# Interface substitutions in a minibinder against a DUF2285 domain-containing protein

The starting design was a 63-residue, three-helix minibinder, modelled against the helical surface of a DUF2285 domain-containing protein from Alphaproteobacteria. Every structure and binding outcome described here was predicted by computation, not measured.

Target sequence: MAEPSYSDDVPMADEITGYDREHLTLYLRLLDLDHEGTSVDDMARELFGIDAVRDPQRARIVVHAHLRRARWMTLEGYKLLLEPEVQRFFN

Starting binder sequence: MESYAYKFLKLLAKEIEKLAKKYESDELKKINKAFKKAVKKNKKDVDKLIEIAEEFLKILSKR

Structure prediction before any mutation:
């Protein structure tokens, strides 16, 4: 099983971070699983390799931190992701 | 049902269209047109959509 490189906490920064750029795929997969009704325990296992029976608090913390950031990415972050790149496009 | 990858790429395309109008850039409009076409063609293939997003961002950042 491939081990994801992840942080237990994803701060709600008001700018795009290097972590965000490296984990965009993870964010989108989390949002799909959440929308499909996948449990937190199953998301933790499938995407983070966390056994929620052995470590239920960490499973919750990690999944919720990433879901919170992923939702922000779809509401505001995508604009912040693009605007510096477009500015560089013209320079 | 649309995946979040597809929804996210549509958000990117809408934002790039706004920016292309703001900067009056025919080049950015053409790049975004190709991007939107690739997204629509691969609507149901989440892995391919992610690859398309990564390539698109690289194209923008390599200028």
């Amino acid at each position: 099983m491939a081990e994801p490189s992840y942080s237990d906490d994803v701060p709600m920064a008001d700018e795009i971070t290097g972590y965000d750029r490296e984990h965009l795929t993870l964010y989108l997969r989390l949002l799909d699983l959440d929308h499909e009704g996948t449990s937190v325990d199953d998301m933790a296992r499938e995407l983070f390799g966390i056994d929620a029976v052995r470590d239920p608090q960490r499973a919750r913390i990690v999944v919720h931190a990433h879901l919170r950031r992923a939702r922000w990415m779809t509401l505001e972050g995508y604009k912040l992701l693009l605007e510096p790149e477009v500015q560089r496009f013209f320079n | 049902m649309e995946s979040y990858a597809y929804k996210f790429l549509k958000l990117l395309a809408k934002e790039i269209e706004k920016l292309a109008k703001k900067y009056e850039s025919d080049e950015l409009k053409k790049i975004n047109k190709a991007f939107k076409k690739a997204v629509k063609k691969n609507k149901k293939d989440v892995d391919k959509l992610i690859e398309i997003a990564e390539e698109f961002l690289k194209i923008l950042s390599k200028r």

Binder helix 1 ran along the target, with Y4 against target L31, D32 and H35, and with F8, L11, L12 and E15 gathered around target Y78. Farther along, binder Y23 and the helix 2 residues E27, L28 and I31 covered a hydrophobic patch formed by target V86, F89 and F90. Helix 3 laid I50 against target T25 and L57 against target L81. Salt bridges joined binder K22 to target E83 and binder D47 to target R29.

Each mutant was made from and compared with the baseline, the best design at that point. All substitutions were in the binder.

## 1. Position 57

The substitution was L to D at position 57, where the helix 3 leucine had rested against target L81. Predicted affinity went down, and the starting design remained the baseline.

The aspartate gave up that contact and lay near target E85. Elsewhere, binder L60 gained contact with target F89, while binder M1 and F8 lost target H35 and L24, respectively. Trading hydrophobic packing for repulsion between negative charges probably accounted for the decline.

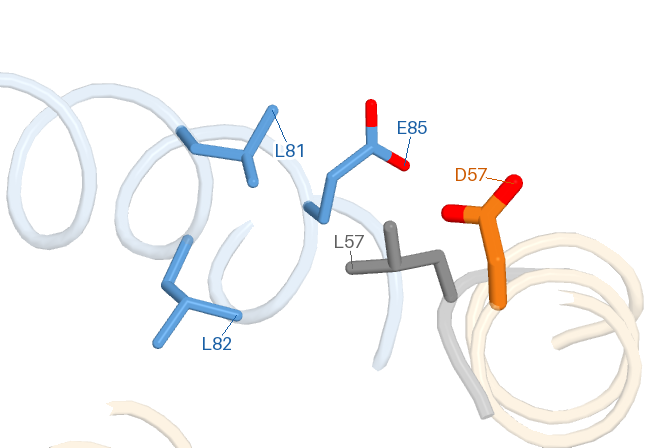
L to D at position 57, with the old side chain in gray, the new one in orange and target L81, L82 and E85 in blue. Each close-up shows one of several predicted models, with close polar atoms joined by dashes; the text counts only contacts that most of the models share.

## 2. Positions 8 and 11

This mutant combined F to Y at position 8 with L to F at position 11. In helix 1, F8 had nestled among target L24, L28, M73 and Y78, and L11 had met target T74 and Y78. The predicted consequence for complex formation was a large loss, and neither substitution was kept.

The mutant could not be placed reliably on the target. A hydroxyl in a largely nonpolar pocket, crowding by the larger ring at position 11, or both might have been responsible.

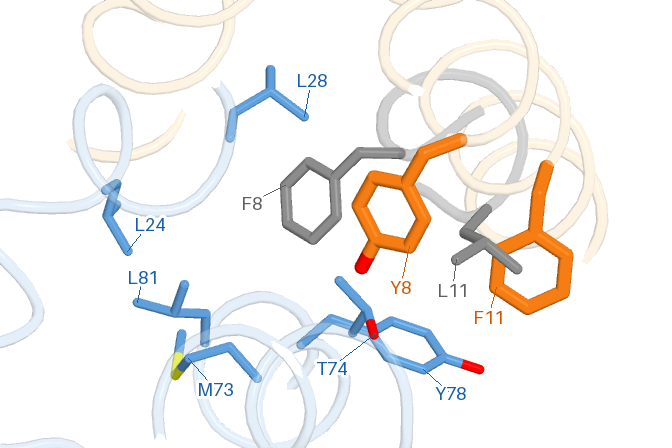
F to Y at position 8 and L to F at position 11, with target L24, L28, M73, T74 and Y78.

## 3. Positions 16 and 63

I to L at position 16 was paired with R to K at position 63. Binder I16, in helix 1, had contacted target L82, and the terminal R63 had lain against target F89. As a result of the pair, predicted affinity was neither appreciably gained nor lost, and the baseline stood.

The leucine only grazed target L82 and V86, and the lysine shifted to target N91. Both substitutions preserved side-chain character, which may explain their tolerance.

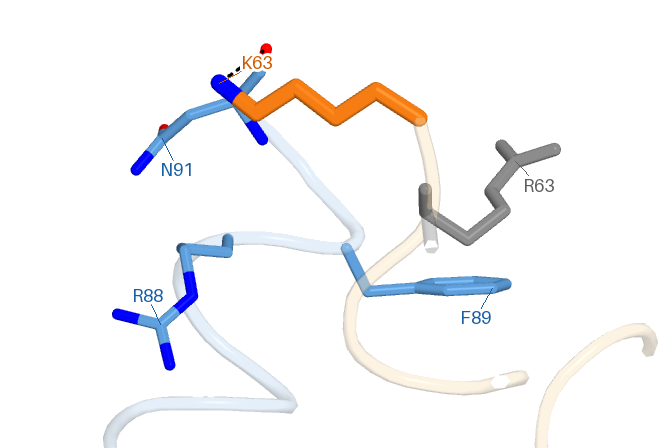
R to K at position 63, with target R88, F89 and N91.

## 4. Positions 27, 54 and 63

The substitutions were E to N at position 27, E to D at position 54 and R to E at position 63. Binder E27 and R63 had both leaned on target F89, while E54 in helix 3 had brushed target T25. With these in place, the binder was predicted to bind more loosely, and the mutant was dropped.

Binder N27 hardly reached target F89, and binder D54 and E63 had no lasting partner. Reduced coverage of that aromatic ring was a plausible cause, although no single substitution could be blamed.

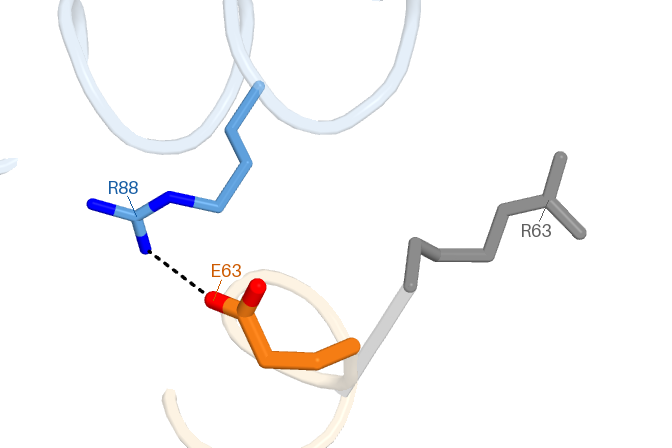
R to E at position 63 beside target R88, with the old binder superimposed on the new pose.

## 5. Position 28

L to Q at position 28 replaced a helix 2 leucine that had sat among target V86, F89 and F90. The computed verdict was strongly destabilizing for binding, so leucine stayed.

No trustworthy bound arrangement emerged. Burying a polar amide against these nonpolar side chains would probably have cost hydrogen bonds to water without replacing them.

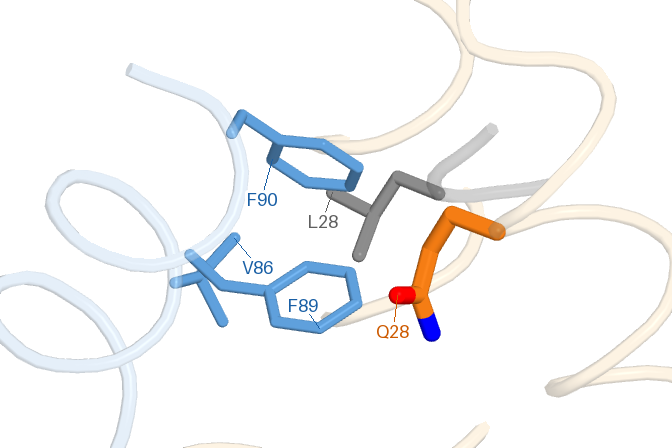
L to Q at position 28, with target V86, F89 and F90.

## 6. Positions 11, 19 and 31

This mutant carried L to I at position 11, L to Q at position 19 and I to T at position 31. Binder L11 had touched target T74 and Y78, L19 had touched target V86, and I31 had touched target F89. Together they yielded a binder expected to grip far less firmly than the baseline, and it was discarded.

Its placement was too uncertain to assign contacts. Added polarity at positions 19 and 31 may have undermined the hydrophobic face, and β-branching may have suited position 11 poorly, but these effects were not separated.

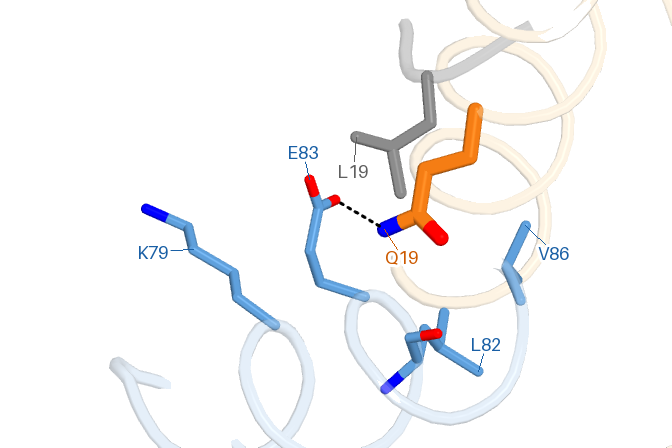
L to Q at position 19, with target K79, L82, E83 and V86.

## 7. Positions 27 and 28

E to Y at position 27 accompanied L to M at position 28. Both original residues had contacted target F89, and the leucine had also reached target V86 and F90. Predicted affinity fell, leaving the baseline unchanged.

Both new side chains met target F89, but binder I31 no longer did, and the methionine lost target V86 and F90. The flexible methionine may have filled the patch less completely, though the tyrosine could also have contributed.

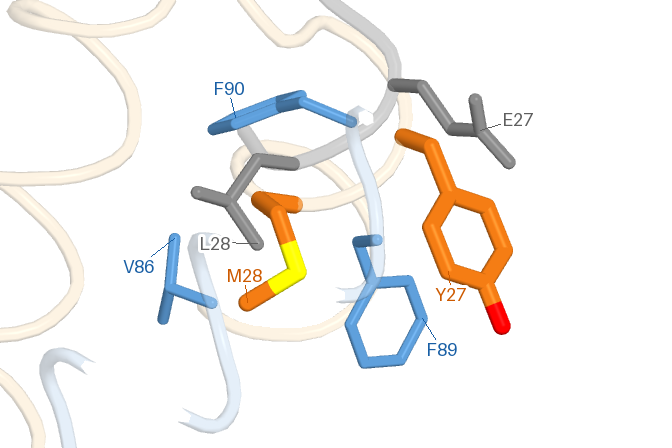
L to M at position 28 and E to Y at position 27, with target V86, F89 and F90.

## 8. Position 60

L to V at position 60 altered a helix 3 residue in glancing contact with target L82, E85 and F89. The modelled effect on complex formation was a loss, and the substitution was set aside.

The valine settled against target E85 and V86, so the contacts did not explain the result. Valine's lower helix propensity was one possible factor.

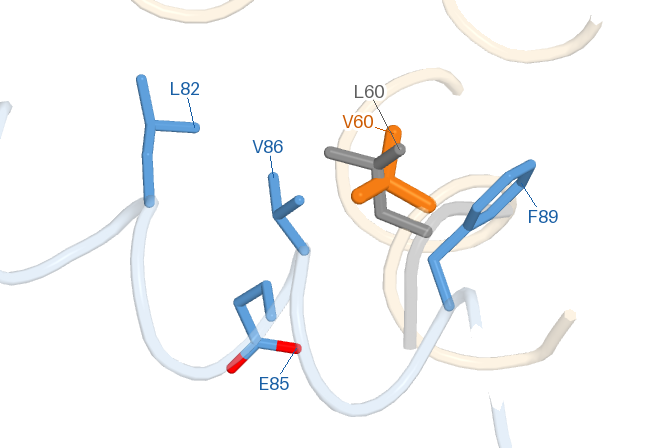
L to V at position 60, with target L82, E85, V86 and F89.

## 9. Positions 28 and 61

L to F at position 28 was combined with S to V at position 61. The leucine had occupied the patch of target V86, F89 and F90, and the serine, in the binder's tail, had skimmed target E85 and R88. As a result, predicted affinity was lost, and the baseline was retained.

Both new residues kept their predecessors' partners, but binder E27 lost contact with target F89. The bulkier ring may have disturbed neighbouring packing, although this pair alone could not establish that.

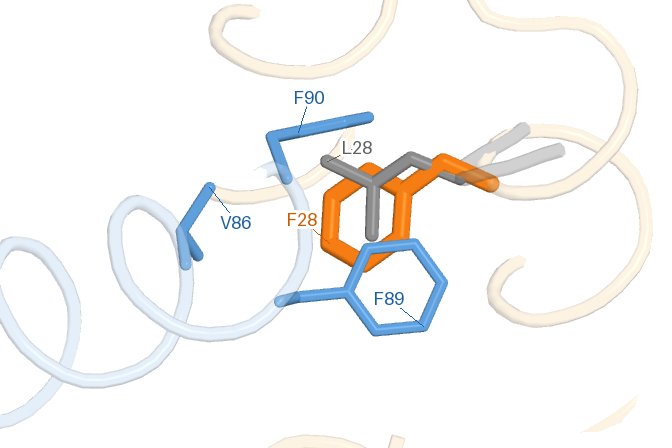
L to F at position 28 in the double mutant, with target V86, F89 and F90.

## 10. Position 28

L to F at position 28 was next made alone, again replacing the leucine facing target V86, F89 and F90. Once it was introduced, the binder was predicted to hold the target more loosely, and it was not carried forward.

The phenylalanine reached the same residues, while the distant binder M1 lost target H35. The ring was therefore unfavorable even without the valine at position 61. Alongside the glutamine and methionine mutants, this suggested that the site required leucine's shape as well as its hydrophobicity.

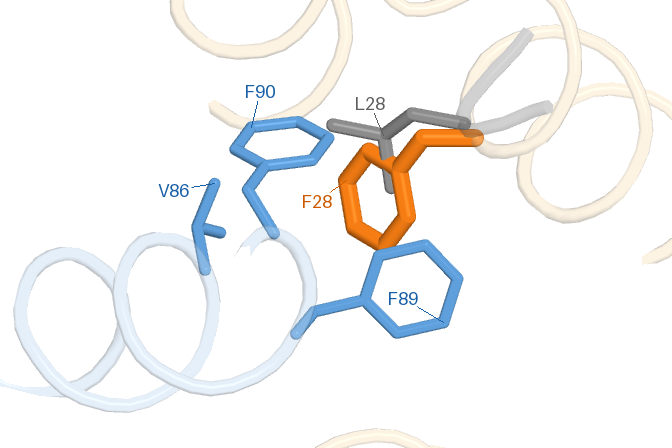
L to F at position 28 alone, with target V86, F89 and F90.

## 11. Position 63

R to N at position 63 changed the binder's last residue, which had rested on target F89. The substitution was computed to be stabilizing for binding, and this mutant became the baseline.

The asparagine also rested on target F89, so the contacts offered no clear reason. A small neutral residue may have suited this end, consistent with the lack of improvement in mutants carrying lysine or glutamate here, though both had other substitutions.

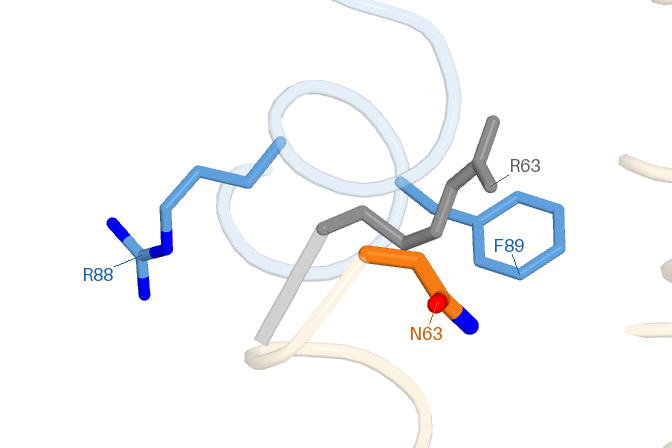
R to N at position 63, with target R88 and F89.

## 12. Position 27

E to K at position 27 reversed the charge of a helix 2 residue lying against target F89. This yielded a binder predicted to grip less firmly than the baseline, so glutamate was retained.

The lysine preserved that contact, leaving the loss unexplained by packing. Glutamate may have better stabilized the start of helix 2, as negative charge is generally favored at a helix's amino end.

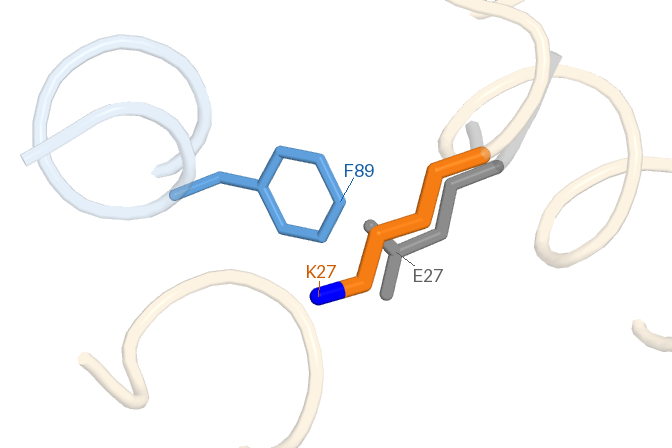
E to K at position 27, with target F89.

## 13. Positions 1, 4 and 16

The substitutions were M to S at position 1, Y to M at position 4 and I to L at position 16. Binder M1 had just reached target H35, and I16 had contacted target L82. Binder Y4 had lain against target L31, D32 and H35, with a backbone hydrogen bond to that aspartate. Predicted affinity went up, and all three entered the baseline.

Binder M4 preserved the tyrosine's interactions, S1 had no steady partner, and L16 lightly touched target L82 and V86. Binder A5 gained a backbone hydrogen bond to target D32, and binder L19 gained packing against target L82 and E83. Helix 1 appeared to have seated more closely, but no substitution could be credited individually.

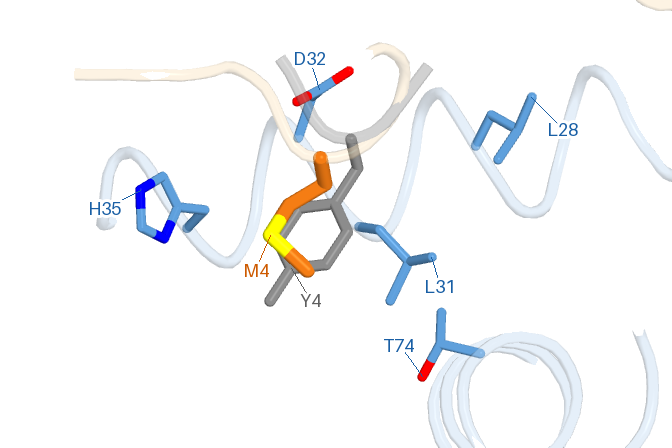
Y to M at position 4, with target L28, L31, D32, H35 and T74.

## 14. Position 57

L to I at position 57 replaced the leucine facing target L81 with its isomer. This made essentially no difference to predicted complex formation, and the baseline kept leucine.

The isoleucine maintained that contact, although binder F56 lost target L82. Set against the aspartate in mutant 1, this suggested that nonpolar character mattered more here than exact branching.

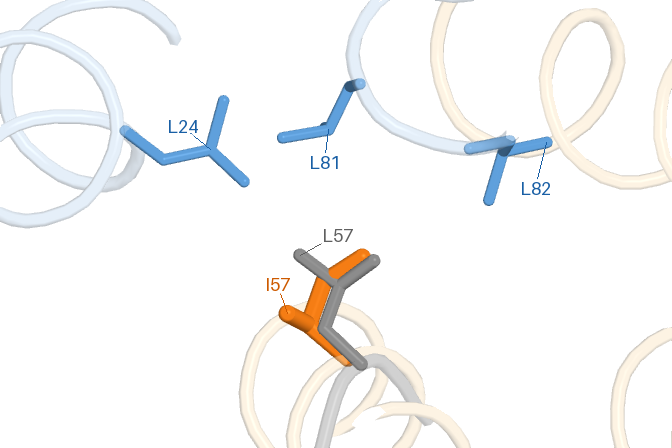
L to I at position 57, with target L24, L81 and L82.

## 15. Positions 15 and 54

E to Q at position 15 came with E to N at position 54. Binder E15 had packed against target Y78, K79 and L82, and binder E54 had by now formed a hydrogen bond to target T25. As a result of these substitutions, predicted affinity was gained, and both were carried forward.

The amides retained those interactions, while binder F56 lost target L82, so the contacts did not account for the gain. Neutral amides may have been less costly to bury partially than carboxylates, at either position or both.

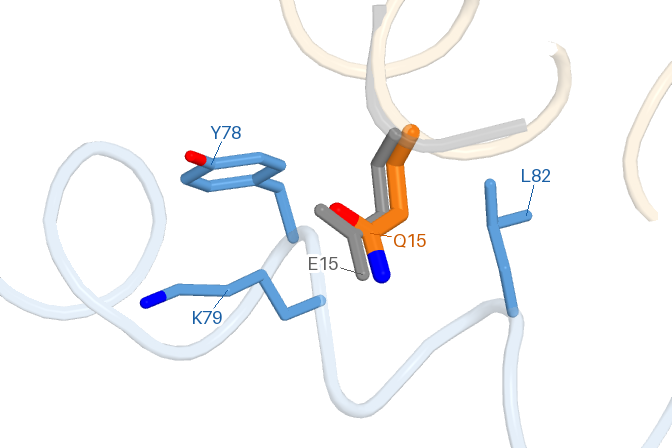
E to Q at position 15, with target Y78, K79 and L82.

## 16. Position 5

A to P at position 5 fell near the start of helix 1, where the alanine's backbone had hydrogen-bonded to target D32. With proline in place, the binder was predicted to bind more tightly, and the substitution was kept.

Proline, which lacks a backbone NH, instead packed against target L28 and D32. Binder M4 lost its hydrogen bond and packing with target D32, while binder E2 gained a backbone hydrogen bond to target H35. Proline is often accommodated in a helix's first turn, and here it probably added nonpolar contact while stiffening the backbone.

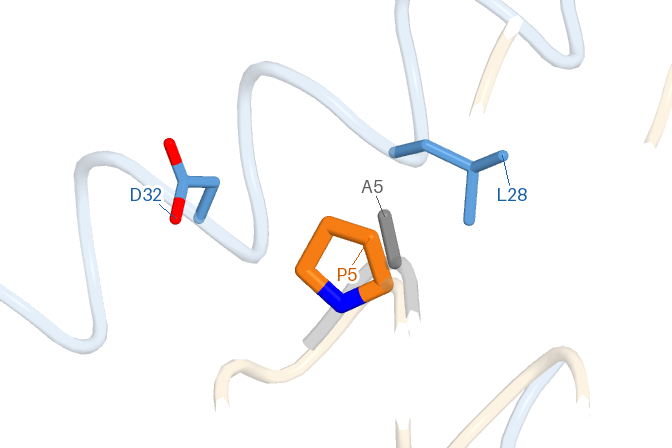
A to P at position 5, with target L28 and D32.

## The final design and what the predictions favored

Mutant 16 was the best design, with predicted binding far stronger than at the start. It differed from the starting binder in carrying S1, M4, P5, Q15, L16, N54 and N63.

Final binder sequence: SESMPYKFLKLLAKQLEKLAKKYESDELKKINKAFKKAVKKNKKDVDKLIEIANEFLKILSKN

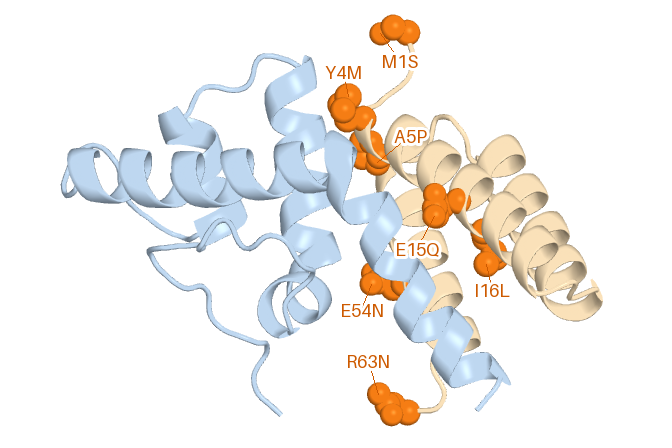
The final complex, with the target in pale blue, the binder in pale orange and side chains that differ from the start as orange spheres.

The predictions favored a closely fitted hydrophobic face, with binder F8, L11 and L12 around target Y78, and binder L19, Y23, L28 and I31 over the patch of target V86, F89 and F90. Leucine was the best residue tried at binder position 28, whereas position 57 accepted leucine or isoleucine against target L81. Near the amino terminus, proline was favored at position 5, and methionine served at position 4.

Around this face, the best model kept salt bridges from binder K22 and D47 to target E83 and R29, respectively, and hydrogen bonds from binder Y23 to target E83 and binder K62 to the backbone of target F89. The predictions favored glutamate at binder position 27, asparagine at 63, and neutral amides at 15 and 54, tested as a pair. They argued against glutamine or phenylalanine at 28, lysine at 27, valine at 60 and aspartate at 57, near target E85. They also disfavored enlarging positions 8 and 11 together, and combining isoleucine at 11 with polar residues at 19 and 31.